User: A nanobody must pay for stripping water from a protein's surface by matching greasy patches with nonpolar groups and giving buried polar atoms new partners. Which side chains can do that on the AsnC/Lrp transcription regulator ligand binding domain-containing protein from Burkholderiaceae?

The target is: MGHGISAIVRIRTTHAQIKQCLSAFDAMPEIVEAHRITGEDCFMVRMVVAEMTQLEMAIDALARFGPVTTSVVLASYPPKTIRGSQP

The starting nanobody is: QVQLQESGGGLVQPGGSLRLSCAASGSTSNIDRMGWYRQAPGKQREQVATIYSYGETKYADSVKGRFTISRDNAKNTVYLQMNSLKPEDTAVYYCNARWEYSPNHYRFSWGQGTQVTVSS

Predicted structure:
């Protein structure tokens, strides 16, 4: 077990709000990674929280940018090492 | 990876000043913004000041005019000059960096925090 509850959250927002959404991530210590993605959603973020109420509050804070889809992580499997890549 | 080390916290009287430092190490060329956040007991962590790689700065309303964020690019170090300190500024201050380890892939690094106490 790492540091609590982990979730993958996808956010569908408008092109005009991309920068504001990124700035919101900066203020949220529960967000540990963020990815700009293709498809209907604009971002996928990984969150780590101590309790589910903290996850609810984090999701509510992001909902102002558009629809949010949340998947709570049940298990994580080790990532593979990519030779010669960044840390 | 980006590692952050804060320093400069301490105990100060109201109206006093402190200067916090945050030294970044590791893959520092990919940092696109750094900033300071603080957390008082029983409260959520809040943004204090942010500096972007292109030089723009942003401040929380509660610290505008009293706090100044600056950067020494040669040392990969960000500073927070805190003047006219008030008891309500008492908190653990955390340095934060957002860095892009590959295009459109961001990670966030946090320091361990430094305590600032403004005694009344």
């Amino acid at each position: 077990m790492g540091h609590g509850i982990s979730a993958i959250v996808r956010i569908r927002t408008t092109h005009a709000q991309i920068k504001q959404c990124l700035s919101a991530f900066d203020a949220m210590p529960e967000i540990v990674e963020a990815h700009r993605i293709t498809g209907e959603d604009c971002f996928m973020v990984r969150m780590v929280v101590a309790e589910m109420t903290q996850l609810e509050m984090a999701i509510d804070a992001l909902a102002r940018f558009g629809p949010v889809t949340t998947s709570v992580v049940l298990a994580s499997y080790p990532p593979k090492t990519i030779r010669g890549s960044q840390p | 990876q980006v590692q952050l080390q804060e320093s400069g916290g301490g105990l100060v009287q109201p109206g006093g000043s402190l200067r916090l430092s945050c030294a970044a190490s590791g893959s520092t060329s990919n940092i696109d913004r750094m900033g300071w956040y603080r957390q008082a007991p029983g409260k959520q962590r809040e943004q204090v000041a942010t500096i972007y790689s292109y030089g723009e700065t942003k401040y929380a309303d509660s610290v505008k005019g009293r706090f100044t964020i600056s950067r020494d690019n040669a040392k990969n170090t960000v500073y927070l000059q805190m003047n006219s300190l008030k008891p309500e500024d008492t908190a653990v201050y955390y340095c934060n960096a957002r860095w892009e380890y590959s295009p459109n892939h961001y990670r966030f690094s946090w320091g361990q925090g430094t305590q600032v106490t403004v005694s009344s």

Model: All structures and binding outcomes here are computed, not measured. Numbering runs sequentially along each chain, without an antibody scheme. Each variant is compared with the template, the best design so far. That is initially the starting nanobody, which has no reliable predicted placement on the target, so its contacts are unknown.

User: F108K puts a positive charge in place of a ring in the binder's CDR3 loop. For predicted binding, is it an upgrade or a downgrade?

Model: A downgrade. The placement stays uncertain, so no contact explains it.

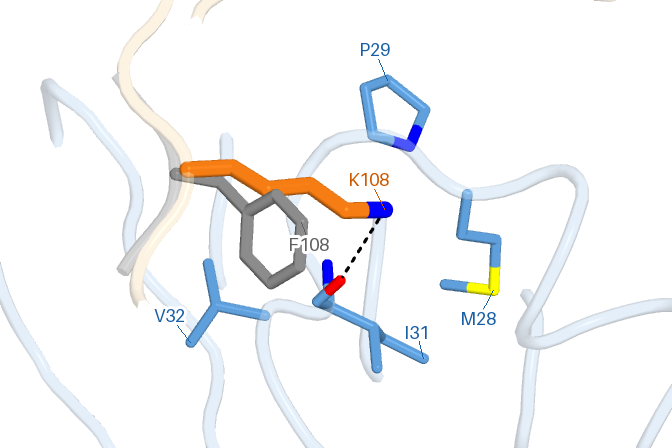
F108K near target M28, P29, I31 and V32, with the old binder overlaid on the new pose, the old side chain gray, the new one orange and target residues blue. The close-ups each come from a single predicted structure, whose polar contacts are dashed; only those that persist from model to model count as bonds in the text.

User: How does H105F, which gives CDR3 a nonpolar ring, change predicted affinity?

Model: Probably lowers it. Phenylalanine lacks histidine's hydrogen-bonding nitrogens, but whether that matters here is unclear.

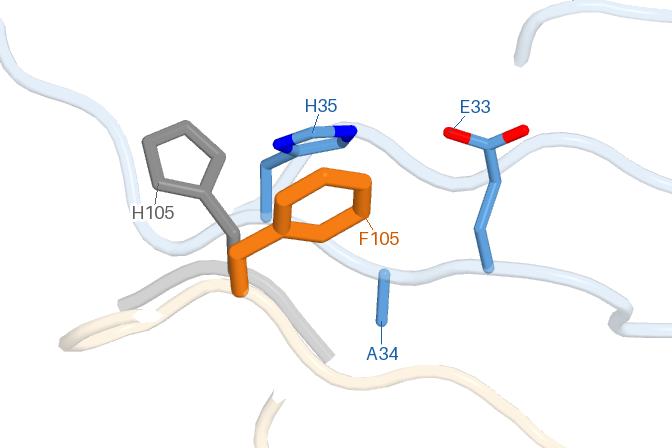
H105F beside target E33, A34 and H35.

User: Does combining R33H in CDR1, Y52T in CDR2, and R98L and Y106H in CDR3 reduce predicted binding?

Model: Yes, it reduces it. No dependable pose emerges, and no single change can be blamed.

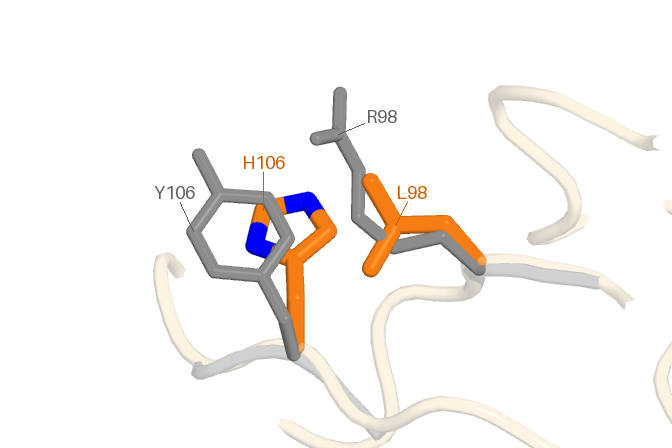
Y106H and R98L, with the old binder overlaid on the new pose and no target residue close enough to draw.

User: Y106G removes a CDR3 side chain entirely. Upgrade or downgrade?

Model: A predicted downgrade. Glycine may loosen the loop, though there is no trustworthy structure to confirm that.

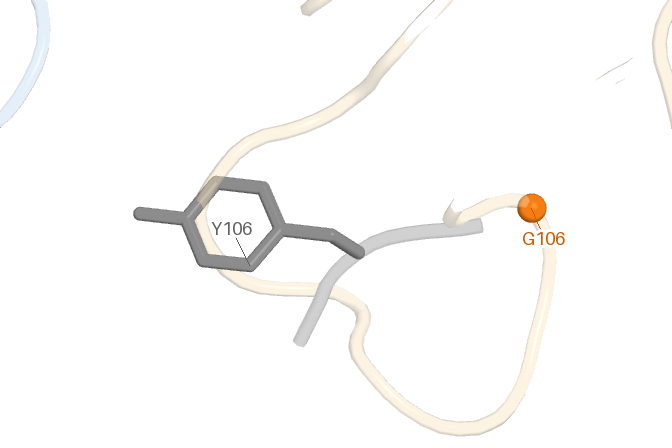
Y106G, with the old binder overlaid on the new pose and no target residue within drawing range.

User: How does H105Y, offering a ring with a hydroxyl, change modelled affinity?

Model: Probably lowers it. The binder still finds no definite position, leaving the cause open.

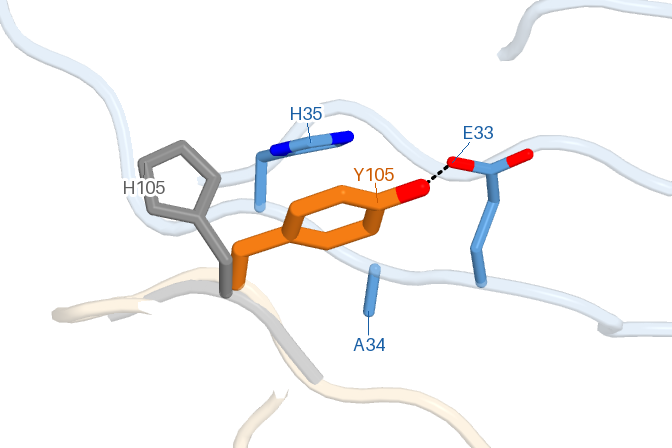
H105Y near target E33, A34 and H35.

User: Does S27A in CDR1, together with Y101W, S102G and N104K in CDR3, reduce binding?

Model: Yes, in the prediction. Bulk, flexibility and charge all shift together, and their effects cannot be separated.

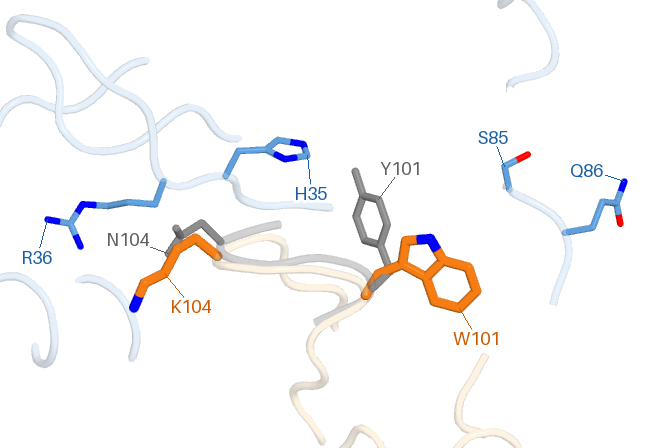
N104K and Y101W with target H35, R36, S85 and Q86.

User: N104D turns a CDR3 amide into an acid. Is that an upgrade or a downgrade?

Model: A downgrade for computed binding, with no reliable contacts to say why.

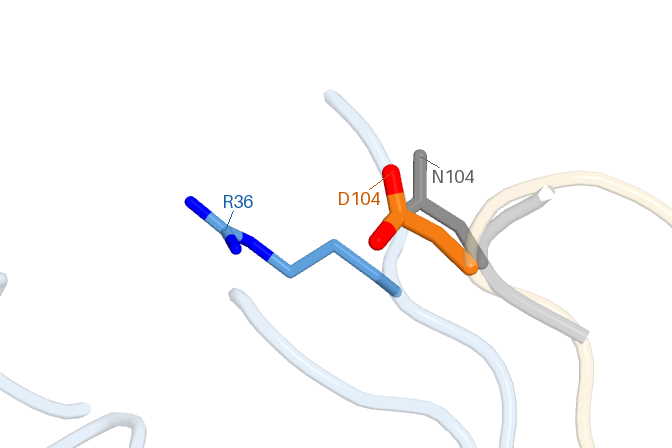
N104D beside target R36.

User: How does F108I, nonpolar but branched, change predicted affinity?

Model: Probably lowers it. The pose remains unresolved, and greasiness alone seems insufficient at this position.

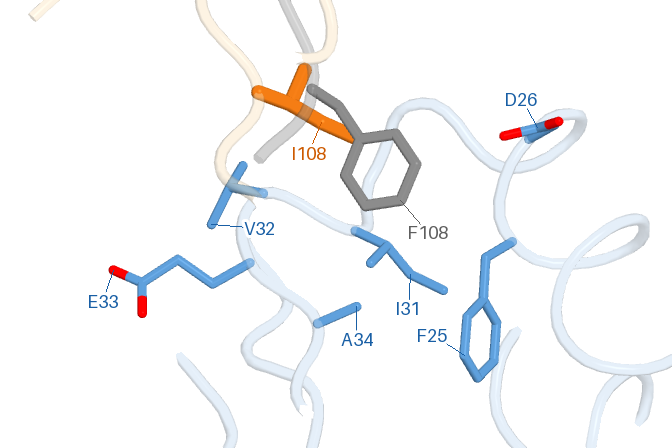
F108I among target F25, D26, I31, V32, E33 and A34.

User: Does a negative charge there, F108E, reduce predicted binding?

Model: Yes, it reduces it. Neither charge improves on phenylalanine or settles the binder.

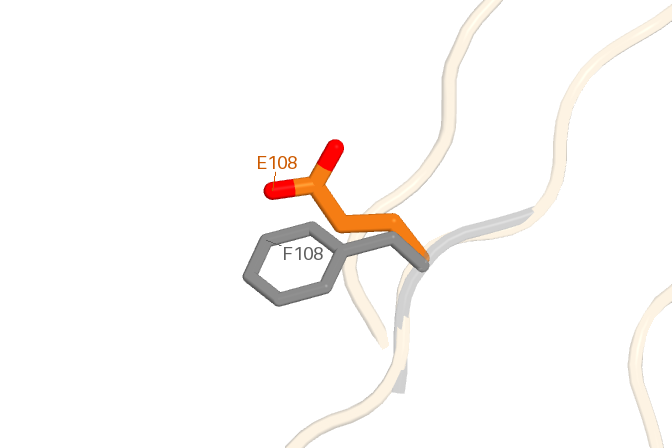
F108E, with the old binder overlaid on the new pose and no target residue near enough to show.

User: Y106F keeps the ring and drops the hydroxyl. Upgrade or downgrade?

Model: A predicted downgrade, with the placement still too uncertain to assign the hydroxyl a role. The starting sequence remains the template.

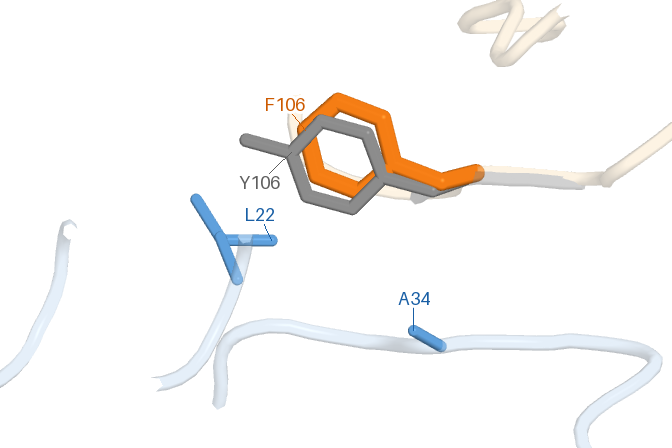
Y106F near target L22 and A34.

User: How does F108W, which enlarges the ring system, change predicted affinity?

Model: Probably raises it, by a large margin, and the binder now takes a well-defined pose. Its W108 lies between the target's helix and strand, against F25, D26, I31, E33 and A34, and hydrogen-bonds to D26.

Tryptophan probably suits this spot because it combines a broad nonpolar face with a ring NH donor. Phenylalanine and isoleucine are smaller and have no side-chain donor, while lysine and glutamate bring charge without a flat face. This variant becomes the template.

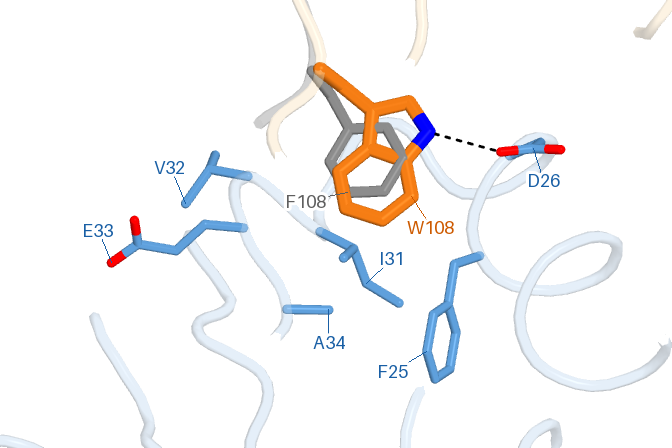
F108W among target F25, D26, I31, V32, E33 and A34.

User: In this template, binder H105 touches target H35 and hydrogen-bonds to it. Does H105Y reduce predicted binding here?

Model: No, it increases it. Y105 rests against target E33 and H35 and hydrogen-bonds to E33 instead, while binder Y101 loses its contact with H35. The longer side chain plausibly covers more of the strand and reaches the acid with its hydroxyl.

The same change fares worse in the starting sequence, which suggests that it pays only once W108 holds the loop in place. Y105 joins the template.

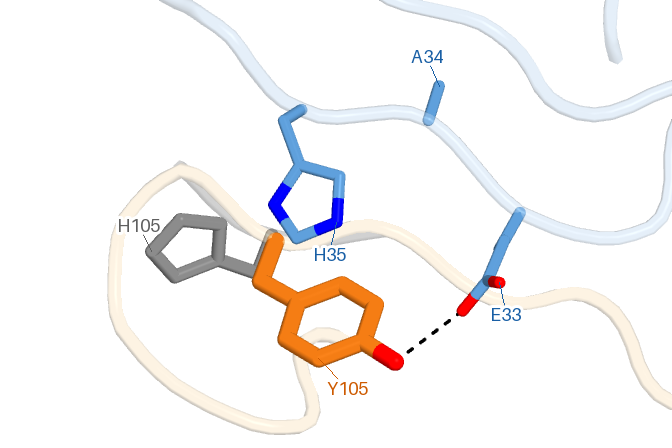
H105Y beside target E33, A34 and H35.

User: Consider Y52L, R98G, Y101A and Y105K together. Binder Y52 grazes target S23, and Y101 grazes S85 and Q86. R98 contacts L22 and forms a salt bridge with D26, and Y105 has its bond to E33. Upgrade or downgrade?

Model: A large predicted downgrade, and the defined pose disappears. Removing the R98 salt bridge and the Y105 ring seems likelier to matter than losing the glancing contacts, but this variant isolates none of them.

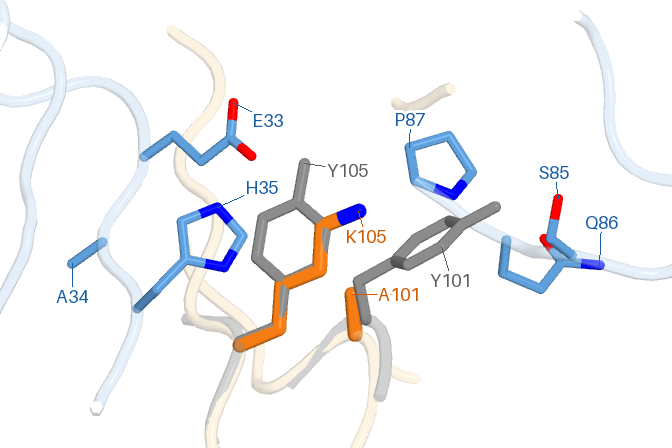
Y105K and Y101A with target E33, A34, H35, S85, Q86 and P87.

User: Binder N104 leans on target R36, and their backbones share a hydrogen bond. How does N104G change predicted affinity?

Model: Probably leaves it about unchanged. Glycine keeps the backbone bond, although the packing against R36 goes, as does a hydrogen bond from binder N96 to the backbone of target D26. Position 104 appears to work mainly through its main chain. The template keeps N104.

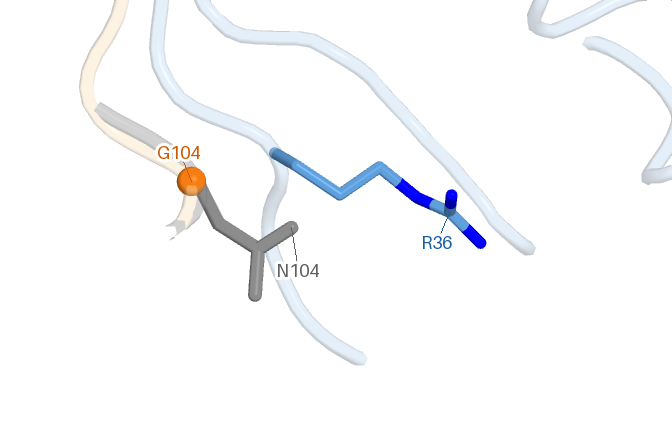
N104G beside target R36.

User: Binder Y105 covers target E33 and H35 and hydrogen-bonds to E33. Does Y105F reduce modelled binding?

Model: Yes, it reduces it. The ring still sits against both residues, but the hydrogen bond is gone. Since only the hydroxyl differs, that bond is probably an important part of tyrosine's value. Y105 stays.

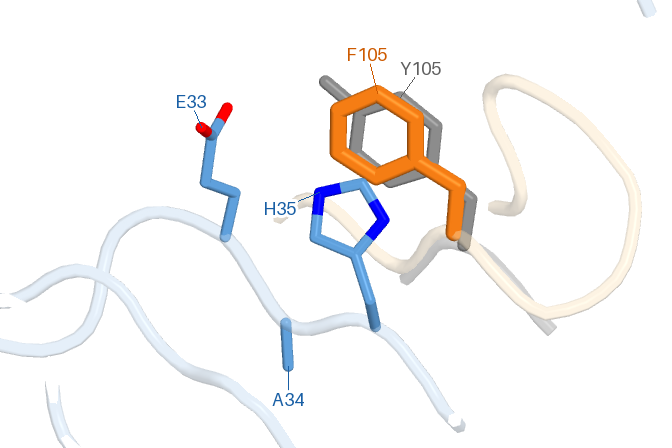
Y105F against target E33, A34 and H35.

User: Take R98S, Y101G, Y105H and R107K, all in CDR3. R98 meets target L22 and D26, Y101 brushes S85 and Q86, Y105 engages E33 and H35, and R107 lies against E33. Upgrade or downgrade?

Model: A large downgrade in predicted binding, with no dependable placement left. Histidine at 105 is compatible with a defined pose in an earlier template, so it is unlikely to be the whole cause. Losing R98 is a suspect again, though the changes are confounded.

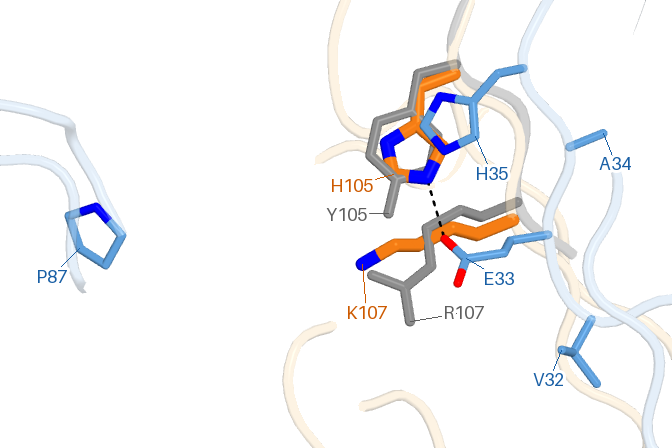
Y105H and R107K with target V32, E33, A34, H35 and P87.

User: Binder R33 forms its own salt bridge with target D26, and its CDR1 neighbour M34 has no persistent target contact. Y101 skims S85 and Q86, and N104 meets R36. How do R33A, M34V, Y101P and N104G together change predicted affinity?

Model: They probably raise it. Binder A33, V34 and P101 make no lasting contact with the target. G104 keeps the backbone bond to R36, and the bond from binder N96 to D26 is lost.

The contacts do not explain the gain. Proline might help shape CDR3, or removing R33 might ease crowding around D26, but no change can take the credit, and N104G alone is about neutral. The R33 salt bridge is at least dispensable in this combination. All four changes enter the template.

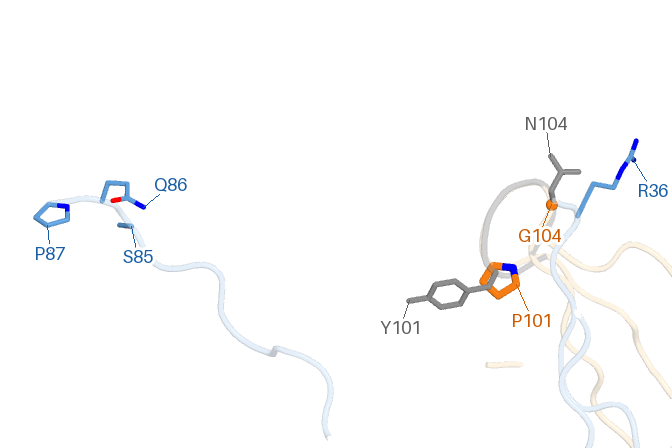
N104G and Y101P with target R36, S85, Q86 and P87.

User: Binder R98 still lies against target L22 and D26, making a salt bridge with the aspartate. Does R98W reduce predicted binding?

Model: Yes, it reduces it greatly, and the pose is no longer reliable. Arginine probably fits because its slender chain can run along the leucine while its charged tip pairs with the acid. Tryptophan is wider and uncharged, and with R33 gone, neither arginine remains to pair with D26. Every other variant that replaces R98 also fares worse, although those carry additional changes. R98 stays.

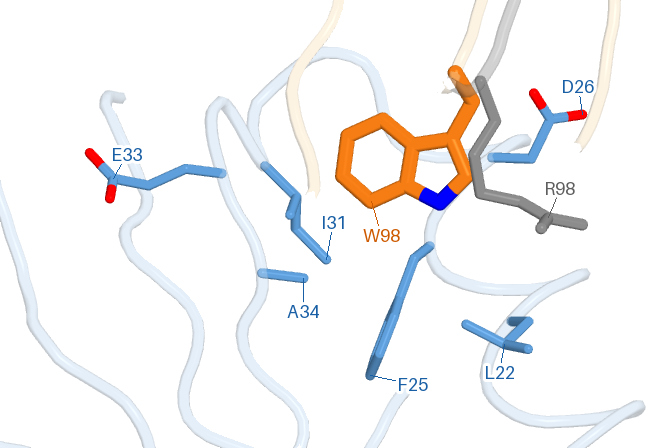
R98W among target L22, F25, D26, I31, E33 and A34.

User: Binder Y52, in CDR2, makes only faint contact with target S23. For predicted binding, is Y52F an upgrade or a downgrade?

Model: Neither; a sideways move. F52 has no consistent target contact, so the hydroxyl seems to add little at this edge of the interface. The template keeps Y52.

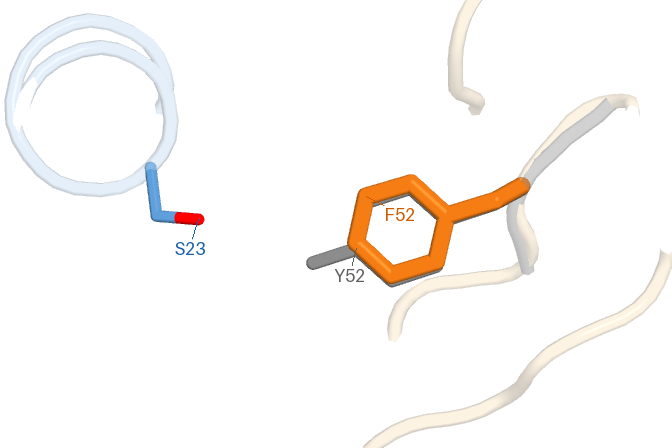
Y52F near target S23.

User: Which design comes out best overall?

Model: The one carrying R33A, M34V, Y101P, N104G, H105Y and F108W. It is predicted to bind far better than the start, with a confidently modelled interface.

Its sequence is: QVQLQESGGGLVQPGGSLRLSCAASGSTSNIDAVGWYRQAPGKQREQVATIYSYGETKYADSVKGRFTISRDNAKNTVYLQMNSLKPEDTAVYYCNARWEPSPGYYRWSWGQGTQVTVSS

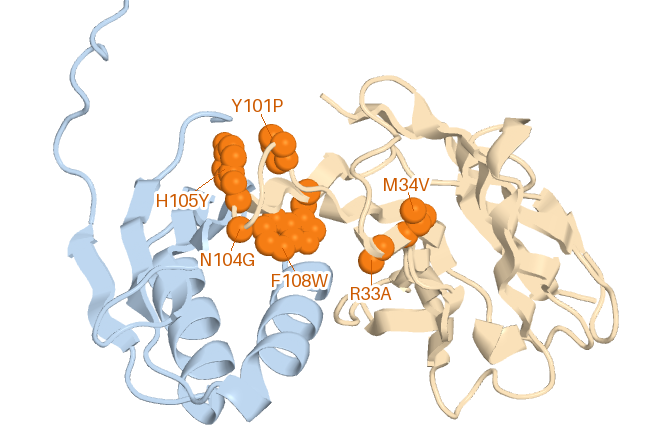
The whole final complex, with the target pale blue, the binder pale orange and side chains that differ from the start as orange spheres.

User: What does this target want from a binder?

Model: The predictions favor a CDR3 that bridges the target's helix, around L22 to D26, and its strand, from V32 to R36. Binder position 108 wants tryptophan, whose broad face meets F25, I31 and V32 through A34, with a hydrogen bond to D26. Position 98 wants arginine, lying along L22 and pairing with D26. With W108 present, position 105 wants tyrosine, its ring against E33 and H35 and its hydroxyl available to E33.

Backbone hydrogen bonds tie binder G104 to target R36 and binder Y106 to target A34, and Y106 also touches L22. The framework extends the interface, with Y37 against target D26 and A27, and R45 and W110 against P29, though none of these three is varied.

The predictions argue against small or charged residues at 108, replacing R98 and removing the hydroxyl at 105. They are more tolerant of glycine at 104, phenylalanine at 52 and, in combination, the changes at 33, 34 and 101.